# Substitutions in a nanobody against a CatB-related O-acetyltransferase

The surface covered by this nanobody ran from a patch of strands and loops onto a neighbouring helix of its target, a bacterial CatB-related O-acetyltransferase. It was rich in glycine, alanine and aliphatic side chains, with polar and charged groups scattered among them.

Target sequence: MAGRDERKERDLAWLERNELRRVLPRYAIGRGSYGNPSVQFEDEGGVLVVGQFCSIAEGVQILLGGEHRADWVTTYPFNVRLRSAWGIAGHPRSKGDVVIGHDVWVGMDVVIMSGVTIGNGAVIGARAVVTRDVPAYGIVAGNPARLVRYRFEAETIARLQALAWWDWPDERIERFVPLMLSGDVAGFLRAAGG

Starting nanobody (VHH): DVQLVESGGGLVQAGGSLRLSCAASGFSVSKYDLYWGRQAPGKGREWVSGILWFDGATAYASSVKGRFTISRDNAKNTLYLQMNNLKPEDTALYYCARQSRSPFKSLYWGQGTQVTVSS

Structure prediction before any mutation:
Amino acid sequence: MAGRDERKERDLAWLERNELRRVLPRYAIGRGSYGNPSVQFEDEGGVLVVGQFCSIAEGVQILLGGEHRADWVTTYPFNVRLRSAWGIAGHPRSKGDVVIGHDVWVGMDVVIMSGVTIGNGAVIGARAVVTRDVPAYGIVAGNPARLVRYRFEAETIARLQALAWWDWPDERIERFVPLMLSGDVAGFLRAAGG
Amino acid sequence: DVQLVESGGGLVQAGGSLRLSCAASGFSVSKYDLYWGRQAPGKGREWVSGILWFDGATAYASSVKGRFTISRDNAKNTLYLQMNNLKPEDTALYYCARQSRSPFKSLYWGQGTQVTVSS
């Protein structure tokens, strides 16, 4: 009992230190999301948006740009290297914003490329390289990341998305936690009116 | 701008069929989860059917399963609902909806098309 309580106190303290809104105050980030990802190429026009209740594991990198132009004659940054070329724009580039939805679990050492949208409830397997959008409640893995399966059947996904429990006030969430921390998704949806 | 425009509704006798269309603009139907919902007079919105963008998996409310078929045509950027064996309780305003990619925005809906099933 005491050892378990001590571990939970350490974990809570860690979560509080790593509240994502505190770690990354410049971006729009939902309540309850935590982690300390490395966000790179922040000056290249892309922004990061993260929903509520995401779990971002250690070693995650989020790239908001830094793409050399493989579709140009050269990939070399002559427009940095040569002062005479400083006025040439377009290299490197960003494919746009990174958007992470609600209730997303991003595994250890994942890399997320610019312009990617990760749907609500998705799971990103450890060490995956996410180069394309991830569907809601999809589990993806690998480099490049590919869909392994969905967490639930399509009907359940649609009902969870419509219910949007992540938008509930804290008091309602706390009341439903015993069901939410269980495998009884059908029971949760019935009790919540989903 | 995201727009969803439904069509194909009308008056039909019980046992009949209708095909609803949802013309989308401002986004590609191949890139978003899409839904049909309906609202009967004096009632709340009811989820009817959905299609997931990634693999095309479909889902149906139990009240319509086996009678309704959702599909999409990516080339025409259009979502469809084929409704067979219609019943008076299917009478409603039918609308299509798109899931938002932003965690800070909800679903986008069309204005709807009326389906009325007479006895």
């Amino acid at each position: 009992m005491a050892g378990r309580d001590e571990r939970k106190e350490r974990d809570l303290a860690w979560l509080e230190r790593n509240e994502l809104r505190r770690v990354l105050p410049r971006y729009a980030i939902g309540r309850g999301s935590y982690g300390n990802p490395s966000v790179q190429f922040e000056d290249e026009g892309g922004v990061l948006v993260v929903g509520q209740f995401c779990s971002i594991a250690e070693g995650v990198q989020i790239l908001l740009g830094g793409e050399h132009r493989a579709d140009w004659v050269t990939t070399y940054p002559f427009n940095v290297r040569l002062r005479s070329a400083w006025g040439i724009a377009g290299h490197p580039r960003s494919k746009g914003d990174v958007v992470i939805g609600h209730d997303v679990w991003v595994g250890m050492d994942v890399v997320i490329m610019s312009g990617v949208t990760i749907g609500n409830g998705a799971v990103i397997g450890a060490r995956a390289v996410v180069t394309r959008d991830v569907p809601a409640y999809g589990i993806v893995a690998g480099n490049p990341a590919r869909l392994v399966r969905y967490r639930f059947e399509a009907e359940t996904i649609a009902r969870l998305q419509a219910l949007a429990w992540w938008d509930w006030p804290d008091e309602r969430i706390e009341r439903f936690v015993p069901l939410m921390l269980s495998g009884d998704v059908a029971g949760f949806l019935r009790a919540a009116g989903g | 701008d995201v727009q969803l425009v439904e069509s194909g509704g009308g008056l039909v006798q019980a046992g009949g069929s209708l095909r609803l269309s949802c013309a989308a603009s401002g986004f590609s139907v191949s890139k978003y989860d899409l839904y049909w919902g309906r609202q009967a007079p004096g009632k709340g919105r009811e989820w009817v059917s959905g299609i997931l963008w990634f693999d095309g998996a479909t889902a149906y409310a139990s009240s319509v399963k086996g009678r309704f078929t959702i599909s999409r045509d990516n080339a025409k950027n259009t979502l469809y609902l084929q409704m067979n064996n219609l019943k008076p309780e299917d009478t409603a305003l039918y609308y299509c909806a798109r899931q938002s990619r932003s965690p800070f925005k909800s679903l986008y809906w069309g204005q709807g098309t009326q389906v009325t099933v007479s006895s």

All structures and outcomes here were computed predictions, with no experiments behind them. Each step compared one substitution with the current lead, meaning the best design up to that point. Numbering is sequential along each chain and follows no antibody scheme.

## Step 1: A59I

Predicted affinity fell with A59I in CDR2. The alanine had rested against A154 and E155 of the target helix, whereas the variant could not be placed reliably. A branched side chain may have been too bulky so close to the helix.

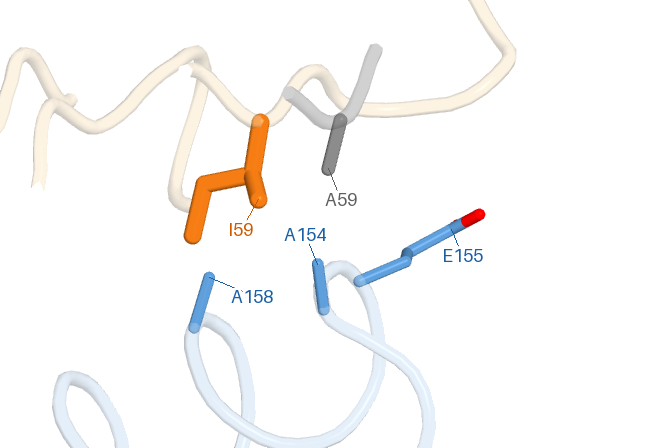
A59I beside target A154, E155 and A158, with the old side chain in gray, the new one in orange and target residues in blue. The close-ups each come from a single predicted structure, whose polar contacts are dashed; the discussion ignores those that don't recur across predictions.

## Step 2: A59E

A59E was also predicted to be deleterious, and its binding mode was uncertain. Glutamate could have been repelled by target E155, but limited room would account for both substitutions at this position.

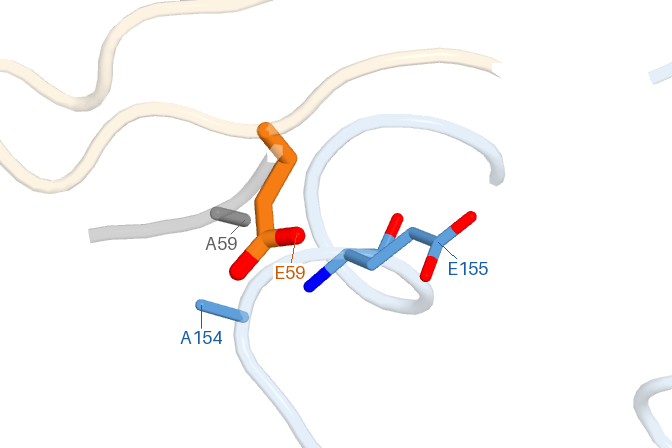
A59E with target A154 and E155.

## Step 3: P103N

In CDR3, P103N lowered predicted affinity. Proline had lain against target V49, V50 and G51, and no dependable complex emerged with asparagine. The rigid, nonpolar ring probably suited this patch better than a flexible amide.

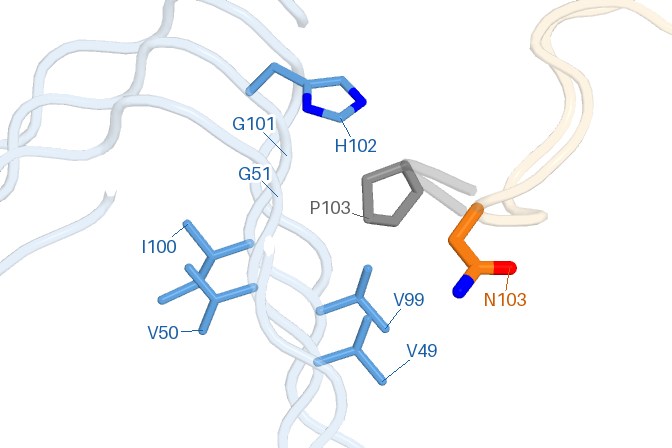
P103N in superposition, near target V49 to G51 and V99 to H102.

## Step 4: D33T

The CDR1 substitution D33T was predicted to be deleterious. Aspartate had only grazed target A136 and Q161, yet the threonine variant had no convincing placement. Such light contacts did not explain the result.

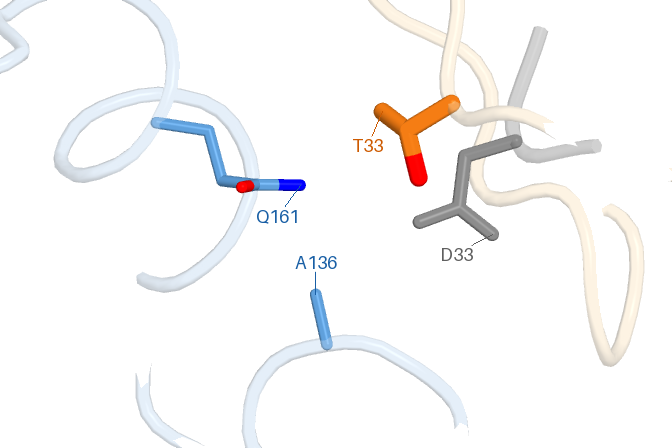
D33T with target A136 and Q161.

## Step 5: D33Q

Predicted affinity fell with D33Q as well, and the model was too uncertain to assign new contacts. Both replacements removed a negative charge, so either aspartate's charge or its shape may have mattered. The starting design remained the current lead.

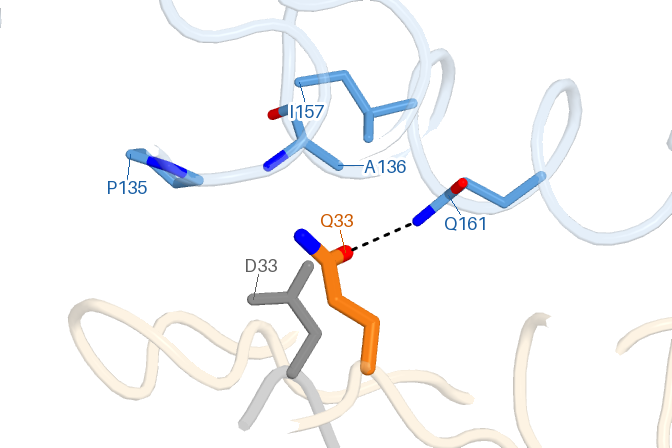
D33Q among target P135, A136, I157 and Q161.

## Step 6: R101Y

With R101Y in CDR3, predicted affinity rose sharply. Arginine had touched target T117 and formed a salt bridge with target D133. Tyrosine gave up that bridge but spread across target V99, G101, T117, G119 and N120. Glycines leave the backbone exposed, and a flat ring plausibly gained more by covering it than an exposed ion pair had provided.

Elsewhere, binder P103 traded target V49 and G51 for G30, and binder A59 lost target A154, so the effect was not purely local. This variant became the current lead.

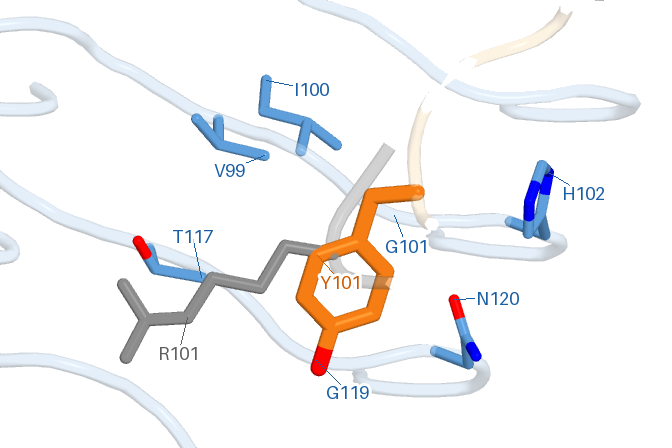
R101Y in superposition, with target residues including V99, G101, T117, G119 and N120.

## Step 7: S100H

S100H, one position earlier in CDR3, was predicted to be strongly deleterious. Serine had made a backbone hydrogen bond to target H102, while the histidine variant yielded no trustworthy pose. A backbone bond still depends on loop shape, which the larger side chain may have disturbed.

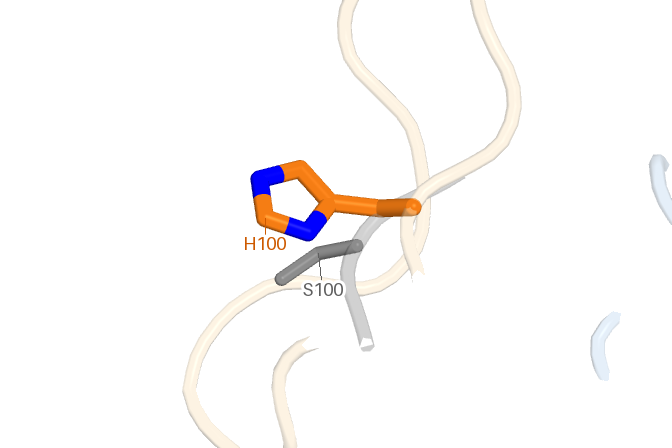
S100H, with no target residue near enough to be drawn.

## Step 8: Q99A

Predicted affinity rose when Q99A shortened a CDR3 side chain. Glutamine had leaned on target Q161 and hydrogen-bonded to its backbone, whereas alanine only brushed target N120 and Q161. The contacts alone did not account for the gain, although alanine might have eased crowding or avoided the cost of immobilising a long side chain. Q99A joined R101Y in the current lead.

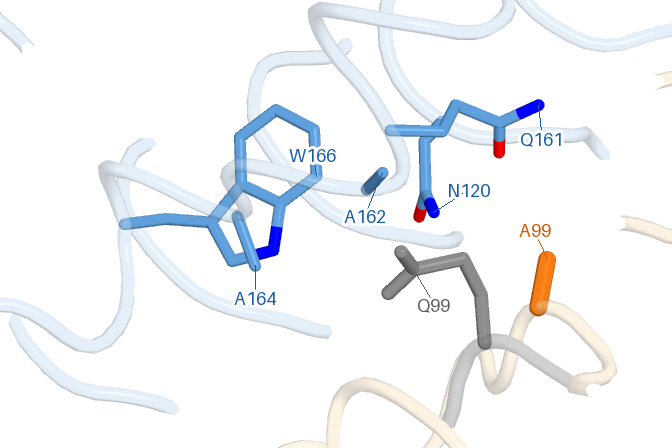
Q99A with target N120, Q161, A162, A164 and W166.

## Step 9: Y101H

Y101H brought predicted affinity down. Histidine still met target V99, G101 and G119, but lost tyrosine's contacts with target T117 and N120. The smaller, more polar ring apparently covered the patch less well, and tyrosine stayed.

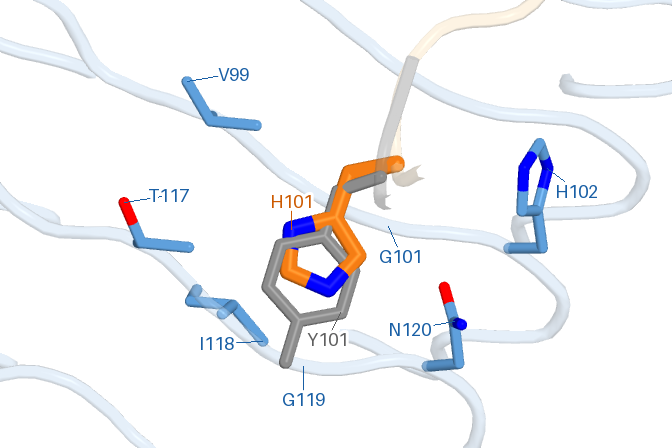
Y101H against target V99, G101, H102 and T117 to N120.

## Step 10: D33Q

D33Q, now made alongside R101Y and Q99A, was predicted to be strongly deleterious. In the current lead, aspartate hydrogen-bonded to target Q161, while the glutamine variant again lacked a reliable pose. Glutamine can form hydrogen bonds too, which suggested that aspartate's shorter reach or its charge was important.

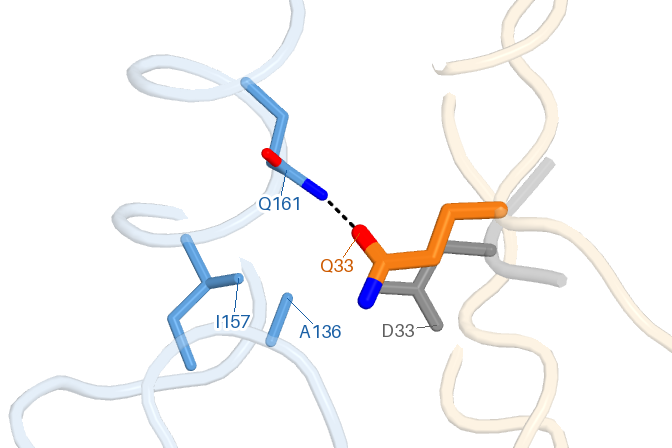
D33Q beside target A136, I157 and Q161.

## Step 11: P103A

Predicted affinity fell steeply with P103A. Proline had covered the target loop at A28, I29 and G30, and alanine retained A28 and I29. That was a small contact loss for so large an effect. Together with P103N, it suggested that proline also helped hold CDR3 in shape by restricting the backbone.

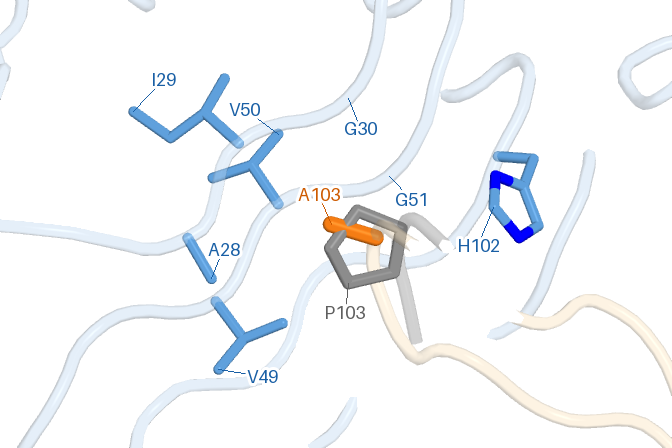
P103A near target A28 to G30, V49 to G51 and H102.

## Step 12: L107N

L107N, toward the end of CDR3, was predicted to be beneficial. Leucine had made only glancing contact with target Q161 and A162, but asparagine hydrogen-bonded to the backbone of Q161. Binder S100 also gained a backbone hydrogen bond to target N120, and binder P103 regained target G51.

An accessible backbone group was probably better served by a short amide than by a poorly buried hydrocarbon. L107N was carried forward with R101Y and Q99A.

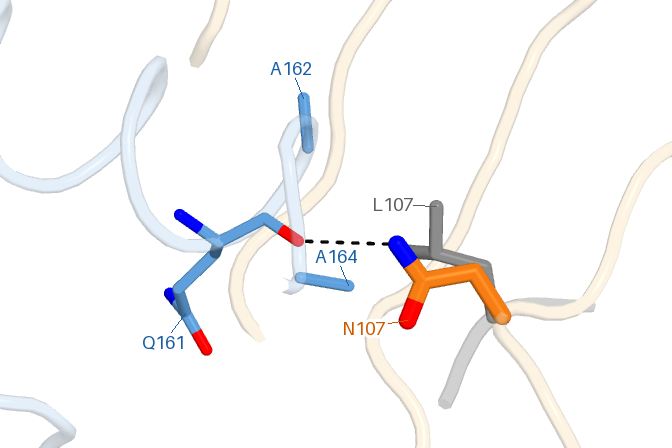
L107N with target Q161, A162 and A164.

## Step 13: W53L

In CDR2, W53L caused a large fall in predicted affinity. Tryptophan had spanned target D133 and P135, while leucine reached only P135. The salt bridge from binder K31 to target D133 also disappeared, and a new contact between binder F54 and target Y150 did not compensate. This target loop seemed to favor the broad face of the indole.

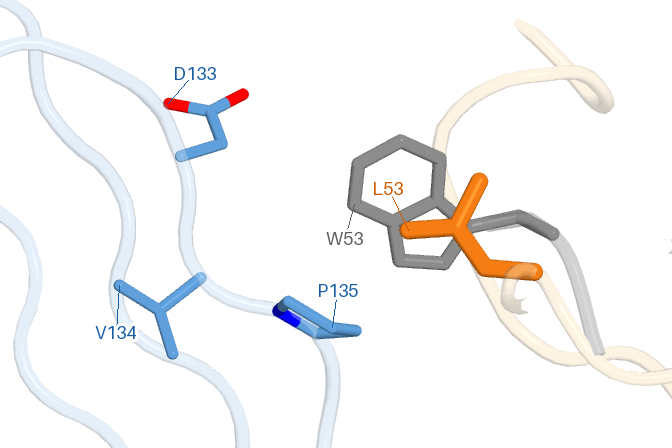
W53L beside target D133, V134 and P135.

## Step 14: L52Y

The neighbouring substitution L52Y was predicted to be highly deleterious. Leucine had nestled among target Y150, A154 and I157. Tyrosine kept only A154, adding a hydrogen bond to its backbone. Binder K31 lost its bridge to target D133, and binder A59 parted from target E155. The longer ring likely fitted this hydrophobic spot poorly, at a cost the new bond could not repay.

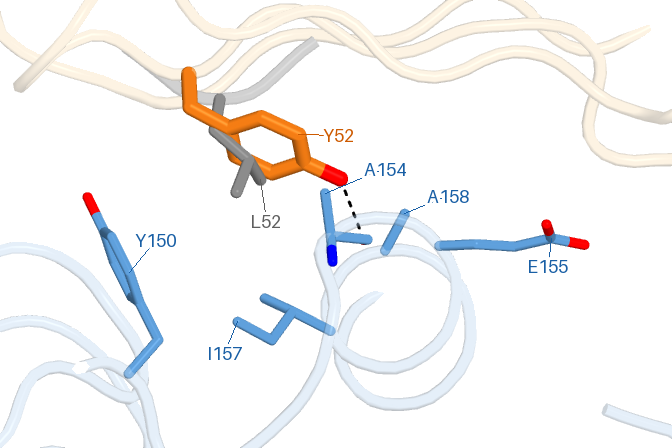
L52Y among target Y150, A154, E155, I157 and A158.

## Step 15: Y101D

Predicted affinity fell with Y101D. Of the target residues under the tyrosine, aspartate touched only V99. Like the arginine and histidine variants, this pointed to a preference for a broad, uncharged side chain.

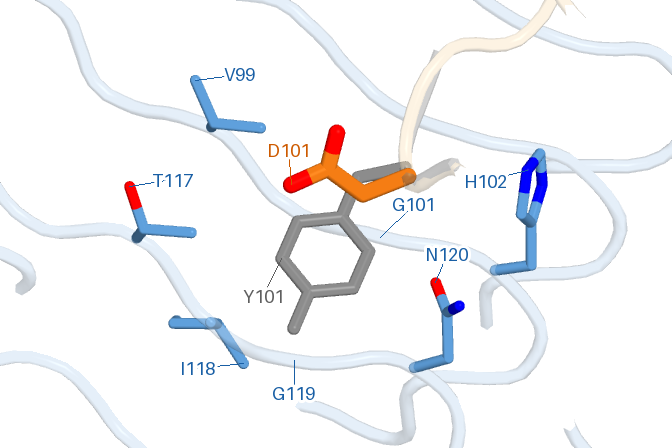
Y101D with target V99, G101, H102 and T117 to N120.

## Step 16: N107R

N107R was predicted to be deleterious. Arginine hydrogen-bonded to the backbone of target A162 in place of Q161, and the bridge between binder K31 and target D133 was lost. Its length and flexibility may have made it a poorer anchor than asparagine, which was retained.

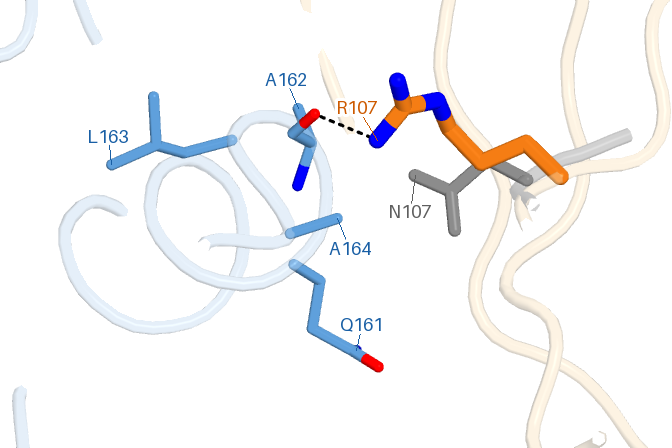
N107R near target Q161 to A164.

## The design with Q99A, R101Y and L107N

The best design of the series carried Q99A, R101Y and L107N, all in CDR3, and its predicted affinity was far above that of the start. Its interface was modelled with confidence.

Final nanobody: DVQLVESGGGLVQAGGSLRLSCAASGFSVSKYDLYWGRQAPGKGREWVSGILWFDGATAYASSVKGRFTISRDNAKNTLYLQMNNLKPEDTALYYCARASYSPFKSNYWGQGTQVTVSS

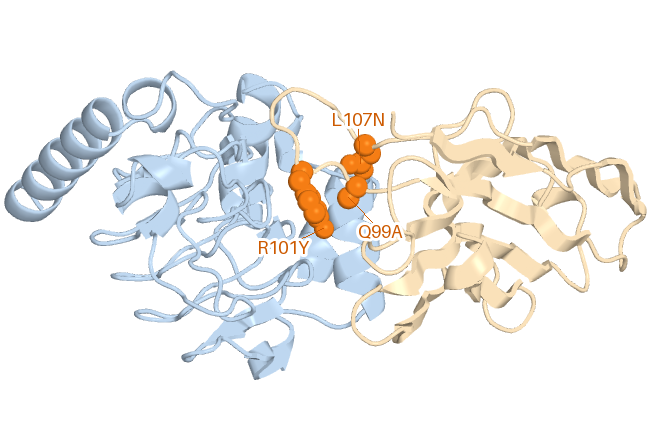
The whole final complex, with the target in pale blue, the binder in pale orange and the side chains from Q99A, R101Y and L107N as orange spheres.

## What this target wants from a binder

In CDR3, the predictions favored a broad aromatic ring at binder position 101, lying over target V99, G101, T117, G119 and N120, and a proline at 103 against target A28 to G30, V49 and G51. They preferred small residues at binder positions 99 and 100, with the latter making backbone hydrogen bonds to target H102 and N120. Target Q161 was best met by short polar side chains, binder D33 and N107.

In CDR2, the favored residues were an aliphatic L52 against target Y150, A154 and I157, a large aromatic W53 over target D133 and P135, and a small A59 beside the helix. Binder K31, Y35, W47, F54, D55, S102 and F104 also contributed modelled contacts, but were never varied.

The predictions argued against adding bulk at binder positions 52, 59 and 100, shrinking the rings at 53 and 101, replacing D33 or P103, and putting leucine or arginine at 107. A hydrogen bond or salt bridge alone was a poor guide to predicted affinity, and seemed to help only when the side chain also fitted its surroundings.